Tuning a nanobody against a RelE/ParE family toxin

The surface covered by the nanobody ran across several strands of the target, onto a neighbouring helix and out to the arginine-bearing C-terminal tail, mixing hydrophobic side chains with charges of both signs. The target was a RelE/ParE family toxin from a type II toxin-antitoxin system of Cyanobacteriota. All structures and outcomes described here were computed, and none was measured.

Target sequence: MPHRSRRWRKRFDCGHRGFGKYCHCCAVREMRRQAKAVQRKASREERSQQKRFNGFDLSMLPKAMIKKAKSILGKLTQGVHPGALGGKQFQFDRNLMRIPIGYRHRLLCRRKDDGIEPVELMTHEDYNSISHNTRR

Starting nanobody (VHH, 117 residues): QVQLVESGGGLVQSGDSLRLSCTASGRTAILGNMGWYRQAPGKRRELVADINRGGDTNYADSVKGRFTISRDNTKDTVYLQMNSLKPEDTAVYYCNAEKLIGKGQYWGKGTQVTVSS

Computed backbone of the complex, before any changes:
């Protein structure tokens, strides 16, 4: 039975004709679909990474403020004291500090034994929430 | 992410004291309001006491004068000193913590307190 395949071409459930257990046309289409999905995922991850710095999600900031936030976070990593960045302590907890990022945002930082840890970004609404929840 | 671990529960006699502790562990989290809830068999979980990061406290009427809540923000730990325990204080005591910023709560797995007469 050395004769190749011409007599044994069959129609698969998808309607294509071919040889073997599965439709090669559909297999190629599926591989292309999967390759496109992988590429779309990689593109989404790259755009997400542009709005991140050292694990911080900066996507809530206006574009103009993302650059400033990265600069502040970078300076904190280099050991610049928050006071030099306009940072202030909270009255209710001296181990918490806030650093301005423009006029509408603050970076919340925690004082630790070995330095200053940036924790999260605050909006105006978040700041008001802190004030109401920490009355003496 | 943040895990609350309770300790200090046990079996005691009426009139005894116990001190519960709850420590937040895992990553560094800034916690706002922290507190203790309890649930006896067949009953709804009820607030026992809570304390905000500024130190303001609130107590259920049934425990006022007997229980004292306190916290140590440097250790992310909340304490409940329970004096003059009564059989009706028998319950599982749960630690609760809220995020300081944004929405979110964490719950401990609970610690059993049993007060025999």
């Amino acid at each position: 039975m050395p004769h190749r395949s011409r007599r044994w071409r069959k129609r698969f459930d998808c309607g294509h004709r071919g040889f073997g257990k599965y439709c090669h046309c559909c297999a190629v289409r599926e591989m292309r679909r999967q390759a496109k999905a992988v590429q779309r995922k990689a593109s989404r991850e790259e755009r997400s990474q542009q709005k991140r710095f050292n694990g911080f999600d900066l996507s809530m900031l206006p574009k103009a403020m993302i650059k400033k936030a990265k600069s502040i976070l970078g300076k904190l990593t280099q050991g610049v004291h928050p006071g030099a960045l306009g940072g202030k302590q909270f009255q209710f907890d001296r181990n918490l500090m806030r650093i301005p990022i423009g006029y509408r945002h603050r970076l919340l930082c925690r004082r630790k034994d070995d330095g200053i840890e940036p924790v999260e970004l605050m909006t105006h609404e978040d700041y008001n929430s802190i004030s109401h929840n920490t009355r003496r | 992410q943040v895990q609350l671990v309770e300790s200090g529960g046990g079996l005691v006699q009426s009139g005894d004291s116990l001190r519960l502790s709850c420590t937040a562990s895992g990553r560094t989290a800034i916690l706002g309001n922290m507190g203790w809830y309890r649930q006896a068999p067949g009953k709804r979980r009820e607030l026992v006491a809570d304390i905000n990061r500024g130190g303001d406290t609130n107590y259920a009427d049934s425990v006022k004068g007997r229980f004292t809540i306190s916290r140590d923000n440097t250790k992310d730990t909340v304490y409940l000193q329970m004096n003059s325990l009564k059989p009706e204080d028998t319950a599982v005591y749960y630690c609760n913590a809220e995020k300081l910023i944004g929405k979110g709560q964490y719950w401990g797995k609970g610690t059993q307190v049993t007060v025999s007469s």

Numbering runs sequentially along each chain, without an antibody scheme. A script chose the changes, and each mutant was built on and compared with the best design up to that point, called the current lead.

1. A29D/G54N was flagged as probably binding far more loosely than the current lead, the starting nanobody. A29 in CDR1 had only grazed target R110, and G54 in CDR2 had only brushed target F92. The mutant could not be placed reliably on the target, so it offered no new contacts to inspect. Such light contacts hardly explained so large a loss. Either site may have needed a small residue for clearance or loop shape, but the two effects could not be separated, and both changes were dropped.

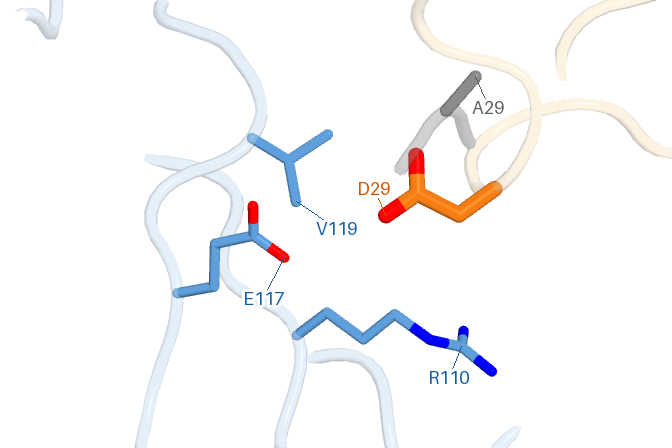
The A29D change near target R110, E117 and V119, with the old side chain in gray, the new one in orange and the target's residues in blue. The close-ups each come from a single predicted structure, whose polar contacts are dashed; some don't hold up in repeat predictions, and the text doesn't count them.

2. The I101E mutant was predicted to bind less avidly than the current lead. I101 in CDR3 had rested against target L108, E120, M122, D126 and I130, where the strands met the helix. No dependable binding mode emerged with glutamate. A carboxylate would plausibly have suited this patch poorly, giving up water beside the hydrophobic side chains while facing repulsion from the acidic ones. Isoleucine stayed.

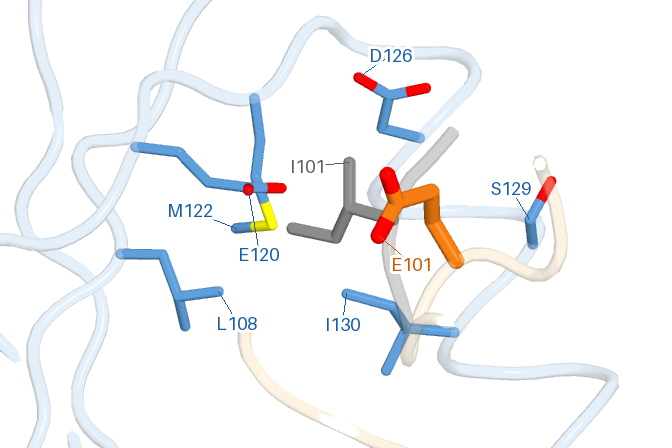
The I101E change among target L108, E120, M122, D126 and I130.

3. Following I30L, the modelled complex was less stable. I30 in CDR1 had sat on the target's strands, against L96, L108, R110 and V119, whereas the mutant's position on the target was uncertain. Leucine has the same size and much the same hydrophobicity as isoleucine but branches one carbon farther from the backbone, so the loss suggested a site sensitive to shape. The change was discarded.

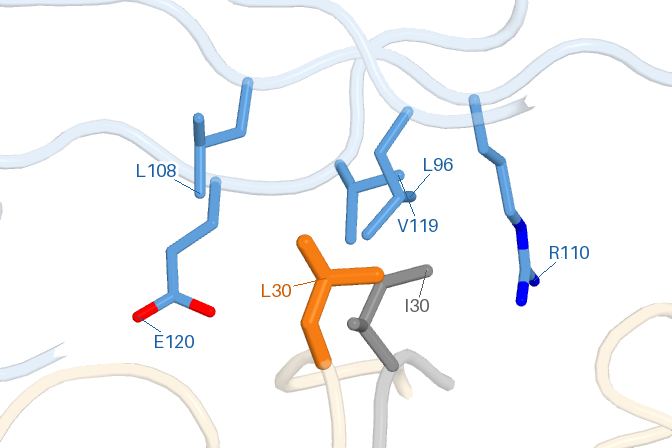
The I30L change with target L96, L108, R110 and V119.

4. For R53L, the predicted outcome was a loss of affinity. R53 in CDR2 had done two jobs, lying against target F92 and L96 and forming a salt bridge with target D93. Leucine could in principle have supplied hydrophobic contact, but it had no charge to offer the aspartate. That was a reasonable explanation, although no trustworthy model of the new contacts was available to check it. Arginine was retained.

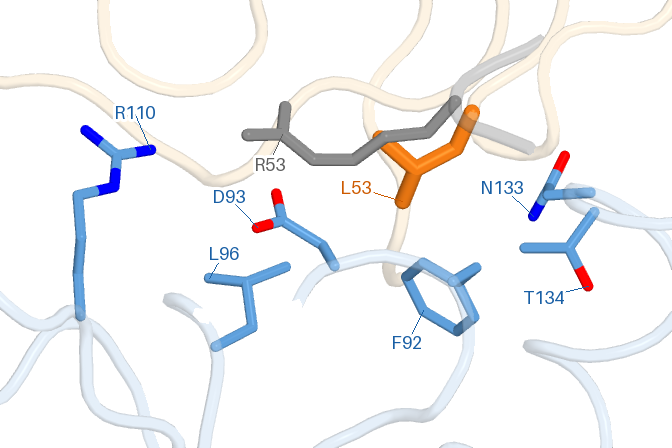
The R53L change beside target F92, D93, L96 and R110.

5. The computed affinity of R53W/L100G showed a steep decline from the current lead. Tryptophan removed the charge that had paired with target D93, while glycine removed the CDR3 side chain that had touched target I130 and may also have loosened the loop. The mutant found no convincing orientation. It fared worse than R53L, but the bulky ring, the missing leucine or both could have been responsible. Neither change was kept.

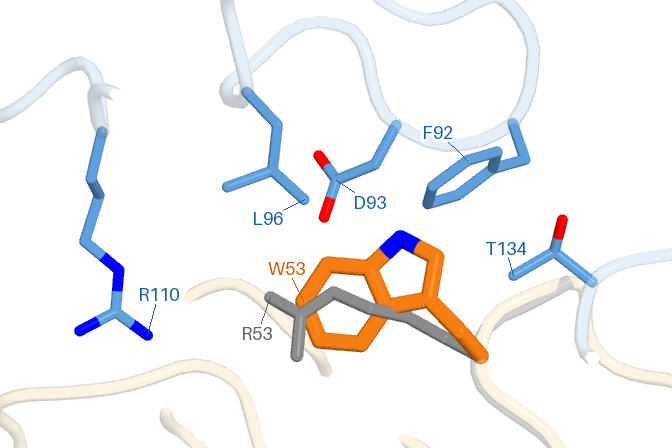
The R53W change near target F92, D93 and L96, with the mutant laid onto the earlier design's pose.

6. R53K came out as probably a looser binder than the current lead. Lysine preserved the positive charge, yet the complex could no longer be modelled with confidence. Charge alone therefore seemed insufficient. Arginine's longer reach and flat guanidinium group may have let it pair with target D93 while also lying against F92 and L96, a combination harder for lysine's amine to manage. The lead kept R53.

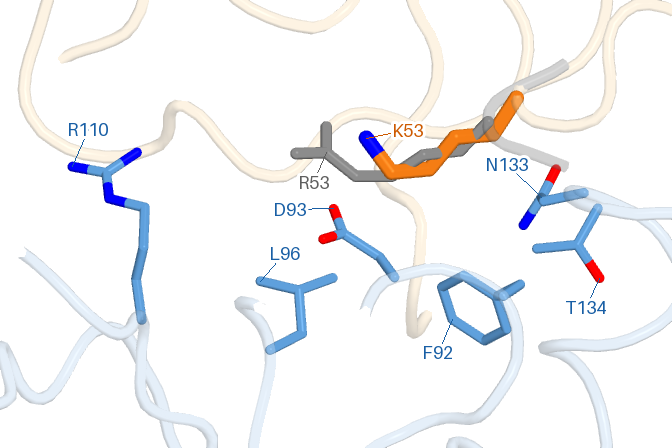
The R53K change with target F92, D93, L96 and R110.

7. The D56T mutant was expected to bind about as well as the current lead. D56 in CDR2 had leaned on R136, the target's last residue, and threonine did the same. An aspartate next to an arginine can look important, but this pair had shown no salt bridge, and the negative charge appeared dispensable. With nothing gained, D56 remained.

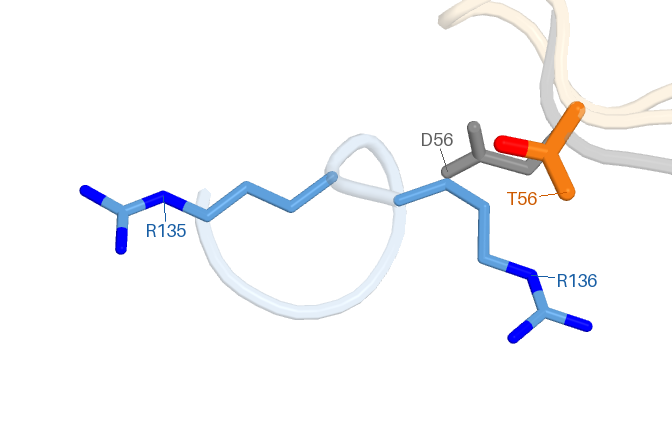
The D56T change beside target R135 and R136.

8. After D56N, the complex was predicted to be just as stable as before. Asparagine maintained the contact with target R136 and added a hydrogen bond to that residue's backbone. The extra bond brought no evident benefit, perhaps because at a chain end it merely replaced a bond to water. The change was not carried forward.

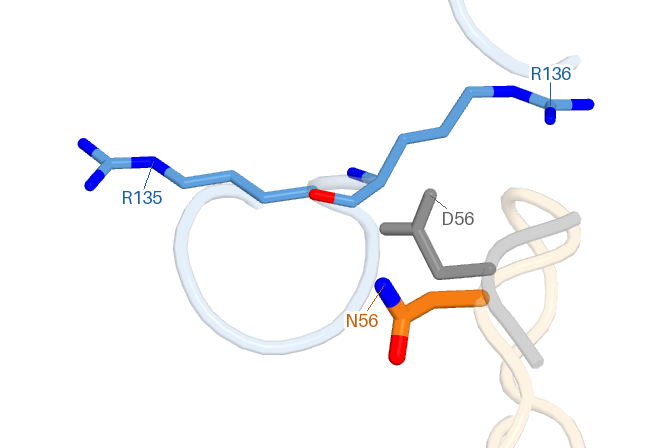
The D56N change next to target R135 and R136.

9. The prediction for R53Q was a loss of affinity. Glutamine can donate hydrogen bonds, but it is neutral and shorter than arginine, so it could not have reproduced the salt bridge to target D93. Whether it still reached target F92 and L96 was unclear, as the mutant had no reliable placement. With leucine, lysine and glutamine all falling short, the site appeared to need arginine's charge and shape together, and R53 stayed.

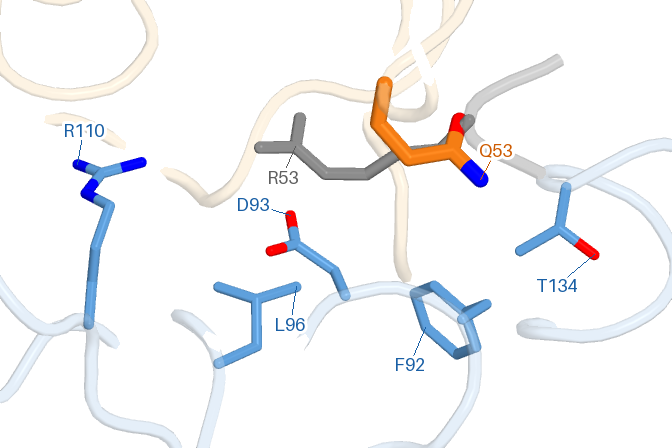
The R53Q change near target F92, D93, L96 and R110.

10. In computed affinity, I30V showed no departure from the current lead. Valine still met target L96, L108 and V119, though the shorter side chain lost touch with R110. Like isoleucine and unlike leucine, valine branches at the beta carbon, which suggested that branching close to the backbone mattered more here than the extra carbon. The lead retained I30.

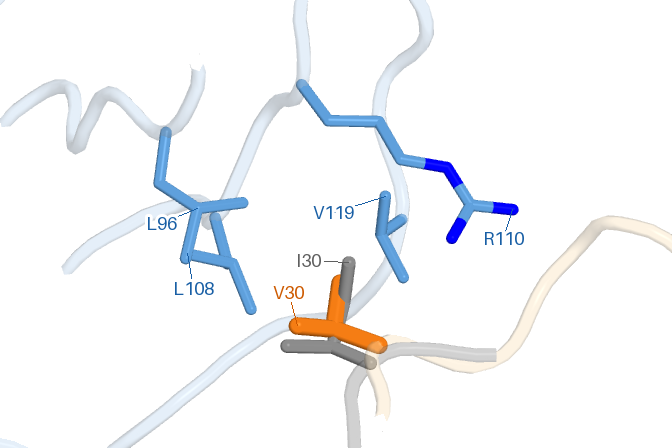
The I30V change against target L96, L108, R110 and V119.

11. I30T/L100V was flagged as probably looser than the current lead. I30 had occupied the strand patch around target L96 and V119, and L100 had touched target I130; where their replacements sat could not be established. Threonine resembles the tolerated valine in shape but would have brought a hydroxyl to a largely hydrophobic site, while valine at 100 may have been too short to reach the helix. Either could have caused the loss, and both were dropped.

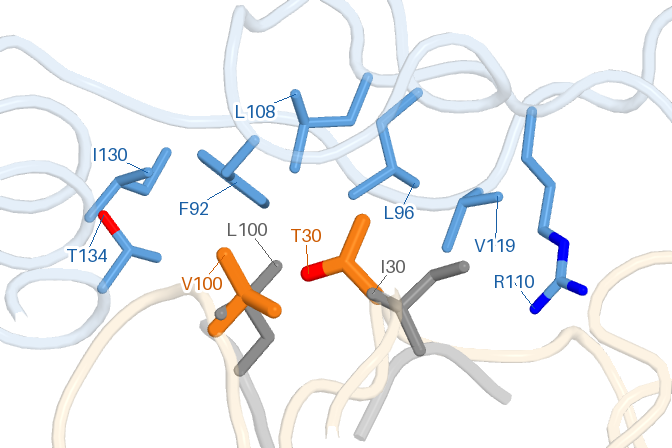
The I30T/L100V changes with target F92, L96, L108, V119 and I130.

12. The E98L mutant was predicted to bind more avidly than the current lead. E98 in CDR3 had made no consistent contact with the target, whereas leucine settled against target N133. New contacts also appeared in CDR1, where nanobody N33 formed a backbone-to-backbone hydrogen bond with target N133, lay against T134 and hydrogen-bonded to the backbone of R135. Replacing a strongly hydrated carboxylate may have allowed the end of the target's helix and its tail to draw closer. This mutant became the lead.

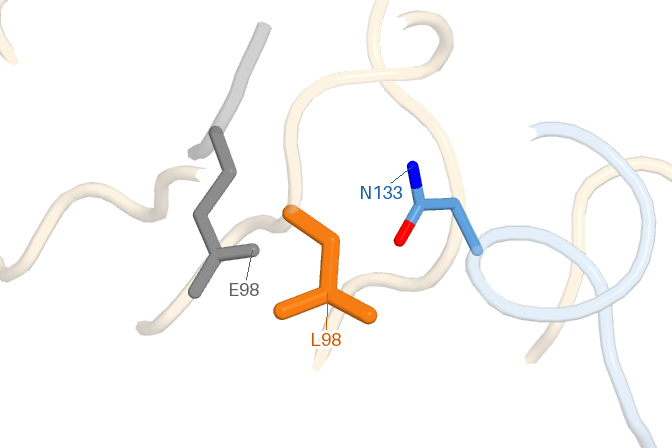
The E98L change beside target N133.

13. Following D56E, the modelled complex was as stable as that of the current lead, which now carried L98. Glutamate rested on target R136 just as aspartate had. Elsewhere, nanobody R53 came near the similarly charged target R110, with no apparent net cost. Threonine, asparagine and glutamate had now all made little difference at 56, suggesting a permissive position, at least for polar residues. D56 was left in place.

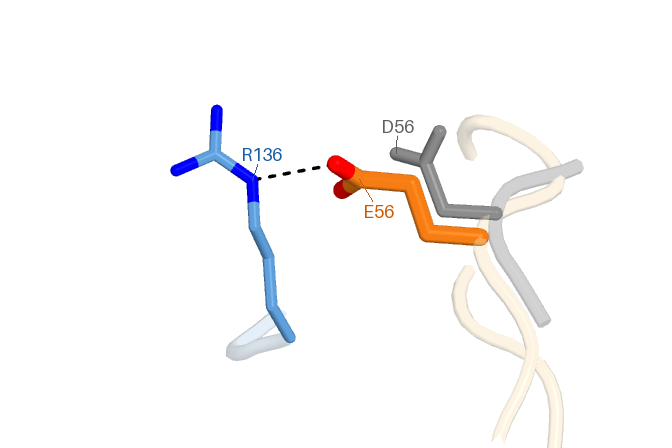
The D56E change next to target R136.

14. For N52T, the predicted outcome was a gain of affinity. In the current lead, N52 in CDR2 had hydrogen-bonded to the backbone of target T134. Threonine gave up that bond and lay against target R136 instead. Its compact, branched side chain may have accommodated the tail better, enough to outweigh the lost bond. As with D56N, hydrogen bonds alone were a poor guide to the result. T52 joined L98 in the lead.

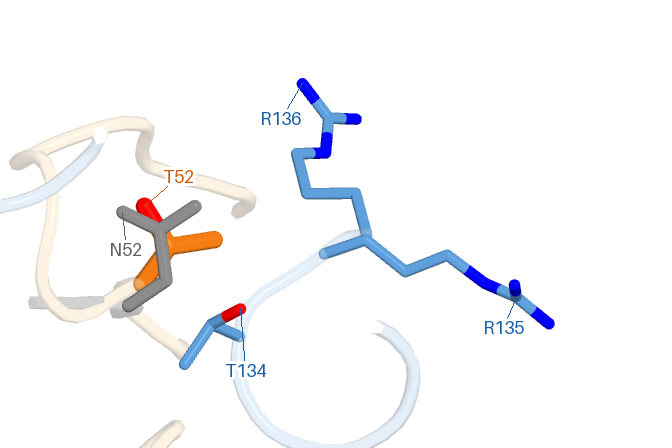
The N52T change with target T134, R135 and R136.

15. The computed affinity of N33H marked a decline from the current lead. N33 in CDR1 had hydrogen-bonded to the backbones of target N133 and R135 and touched T134. Histidine still bonded to both backbones and lay against T134 and R135, but the backbone-to-backbone bond with N133 was gone. The larger ring may have pushed the two main chains out of register, a cost that added contact did not repay. N33 was kept.

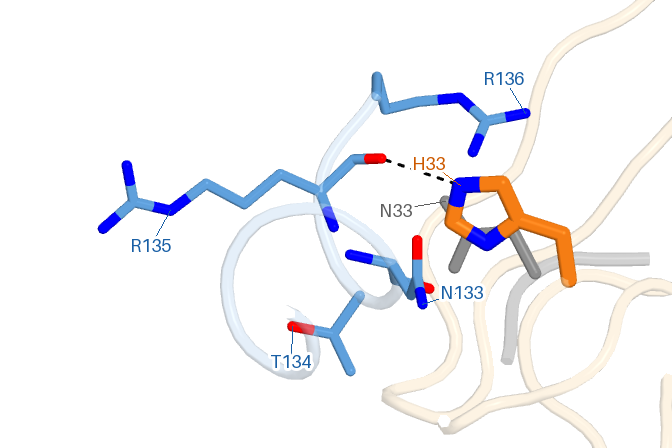
The N33H change along target N133, T134, R135 and R136.

16. L31P/K99R came out as probably a tighter binder than the current lead. Neither leucine nor proline at 31 in CDR1 made a lasting contact with the target, and residue 99 in CDR3 bonded to target N133 through its own backbone both before and after. Elsewhere, the backbone of nanobody D56 gained a hydrogen bond to target R136. The contacts at the changed sites did not explain the gain. Proline might have stiffened CDR1 in a useful shape, but neither change was tested alone. Both were carried forward.

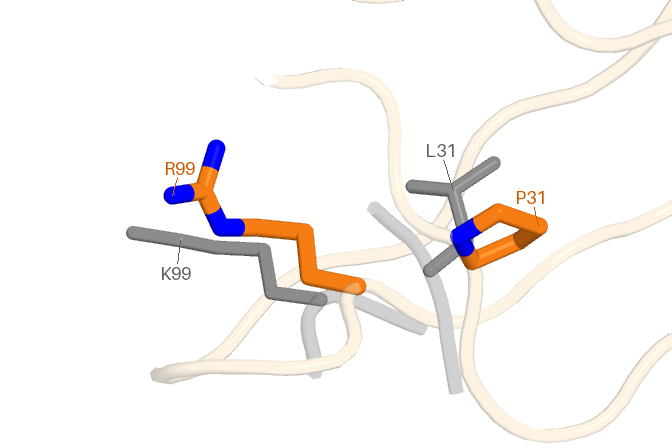
The L31P/K99R changes, with no target residue close enough to be drawn.

17. The I101V mutant was expected to bind more avidly than the current lead. Isoleucine at this CDR3 position had by now been touching target E120, M122, D126 and I130, and valine touched the same residues, so the contacts gave no direct explanation. A slightly smaller side chain may have seated more comfortably between strand and helix while preserving the hydrophobic character that glutamate had lacked. V101 was adopted.

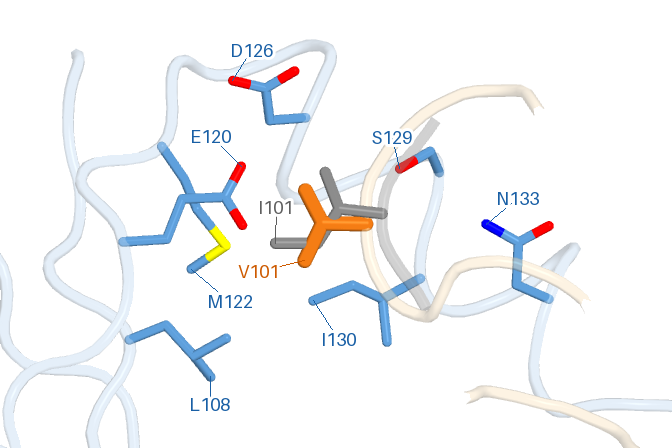
The I101V change among target E120, M122, D126 and I130.

The best design overall carried L31P/N52T/E98L/K99R/I101V. It was predicted to bind far better than the starting nanobody, and its interface was modelled with confidence.

Final nanobody: QVQLVESGGGLVQSGDSLRLSCTASGRTAIPGNMGWYRQAPGKRRELVADITRGGDTNYADSVKGRFTISRDNTKDTVYLQMNSLKPEDTAVYYCNALRLVGKGQYWGKGTQVTVSS

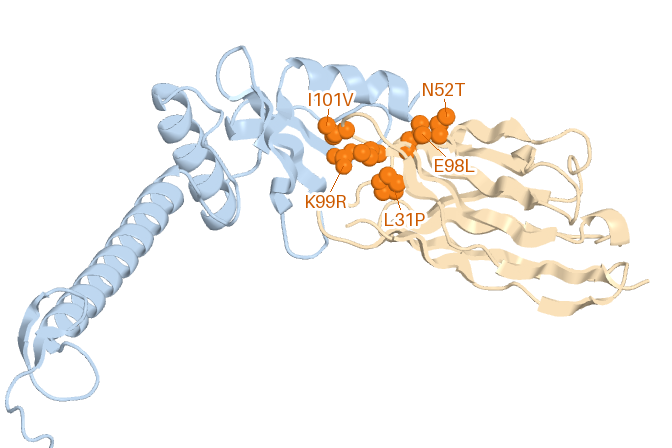
The whole final complex, with the target in pale blue, the nanobody in pale orange and the side chains that differ from the start as orange spheres.

On the target's strands and the adjoining loop, the predictions favored a beta-branched hydrophobic residue, isoleucine or valine, at nanobody position 30 against target L96 and V119. They favored arginine at 53, lying on target F92 and L96 and pairing with D93. Nearby, framework D76 formed a salt bridge with target R110 and the backbone of nanobody N73 bonded to the same residue, though neither position was varied. Toward the helix, position 101 did best with a small hydrophobic side chain, valine ahead of isoleucine. Nanobody L100, against target F92 and I130, looked worth preserving, although it was only ever changed alongside another residue.

Along the end of the helix and the tail, the predictions favored compact or nonpolar side chains that seemed to allow a close approach: leucine over glutamate at 98, threonine over asparagine at 52, and asparagine over histidine at 33. Many hydrogen bonds here came from the nanobody's main chain, with residues 33, 99, 100 and 102 all engaging target N133. P31 and R99 were favored as a pair, and position 56 accepted each polar residue tried. The predictions argued against glutamate at 101, leucine at 30, histidine at 33, every tested replacement of R53, and the paired changes A29D/G54N and I30T/L100V.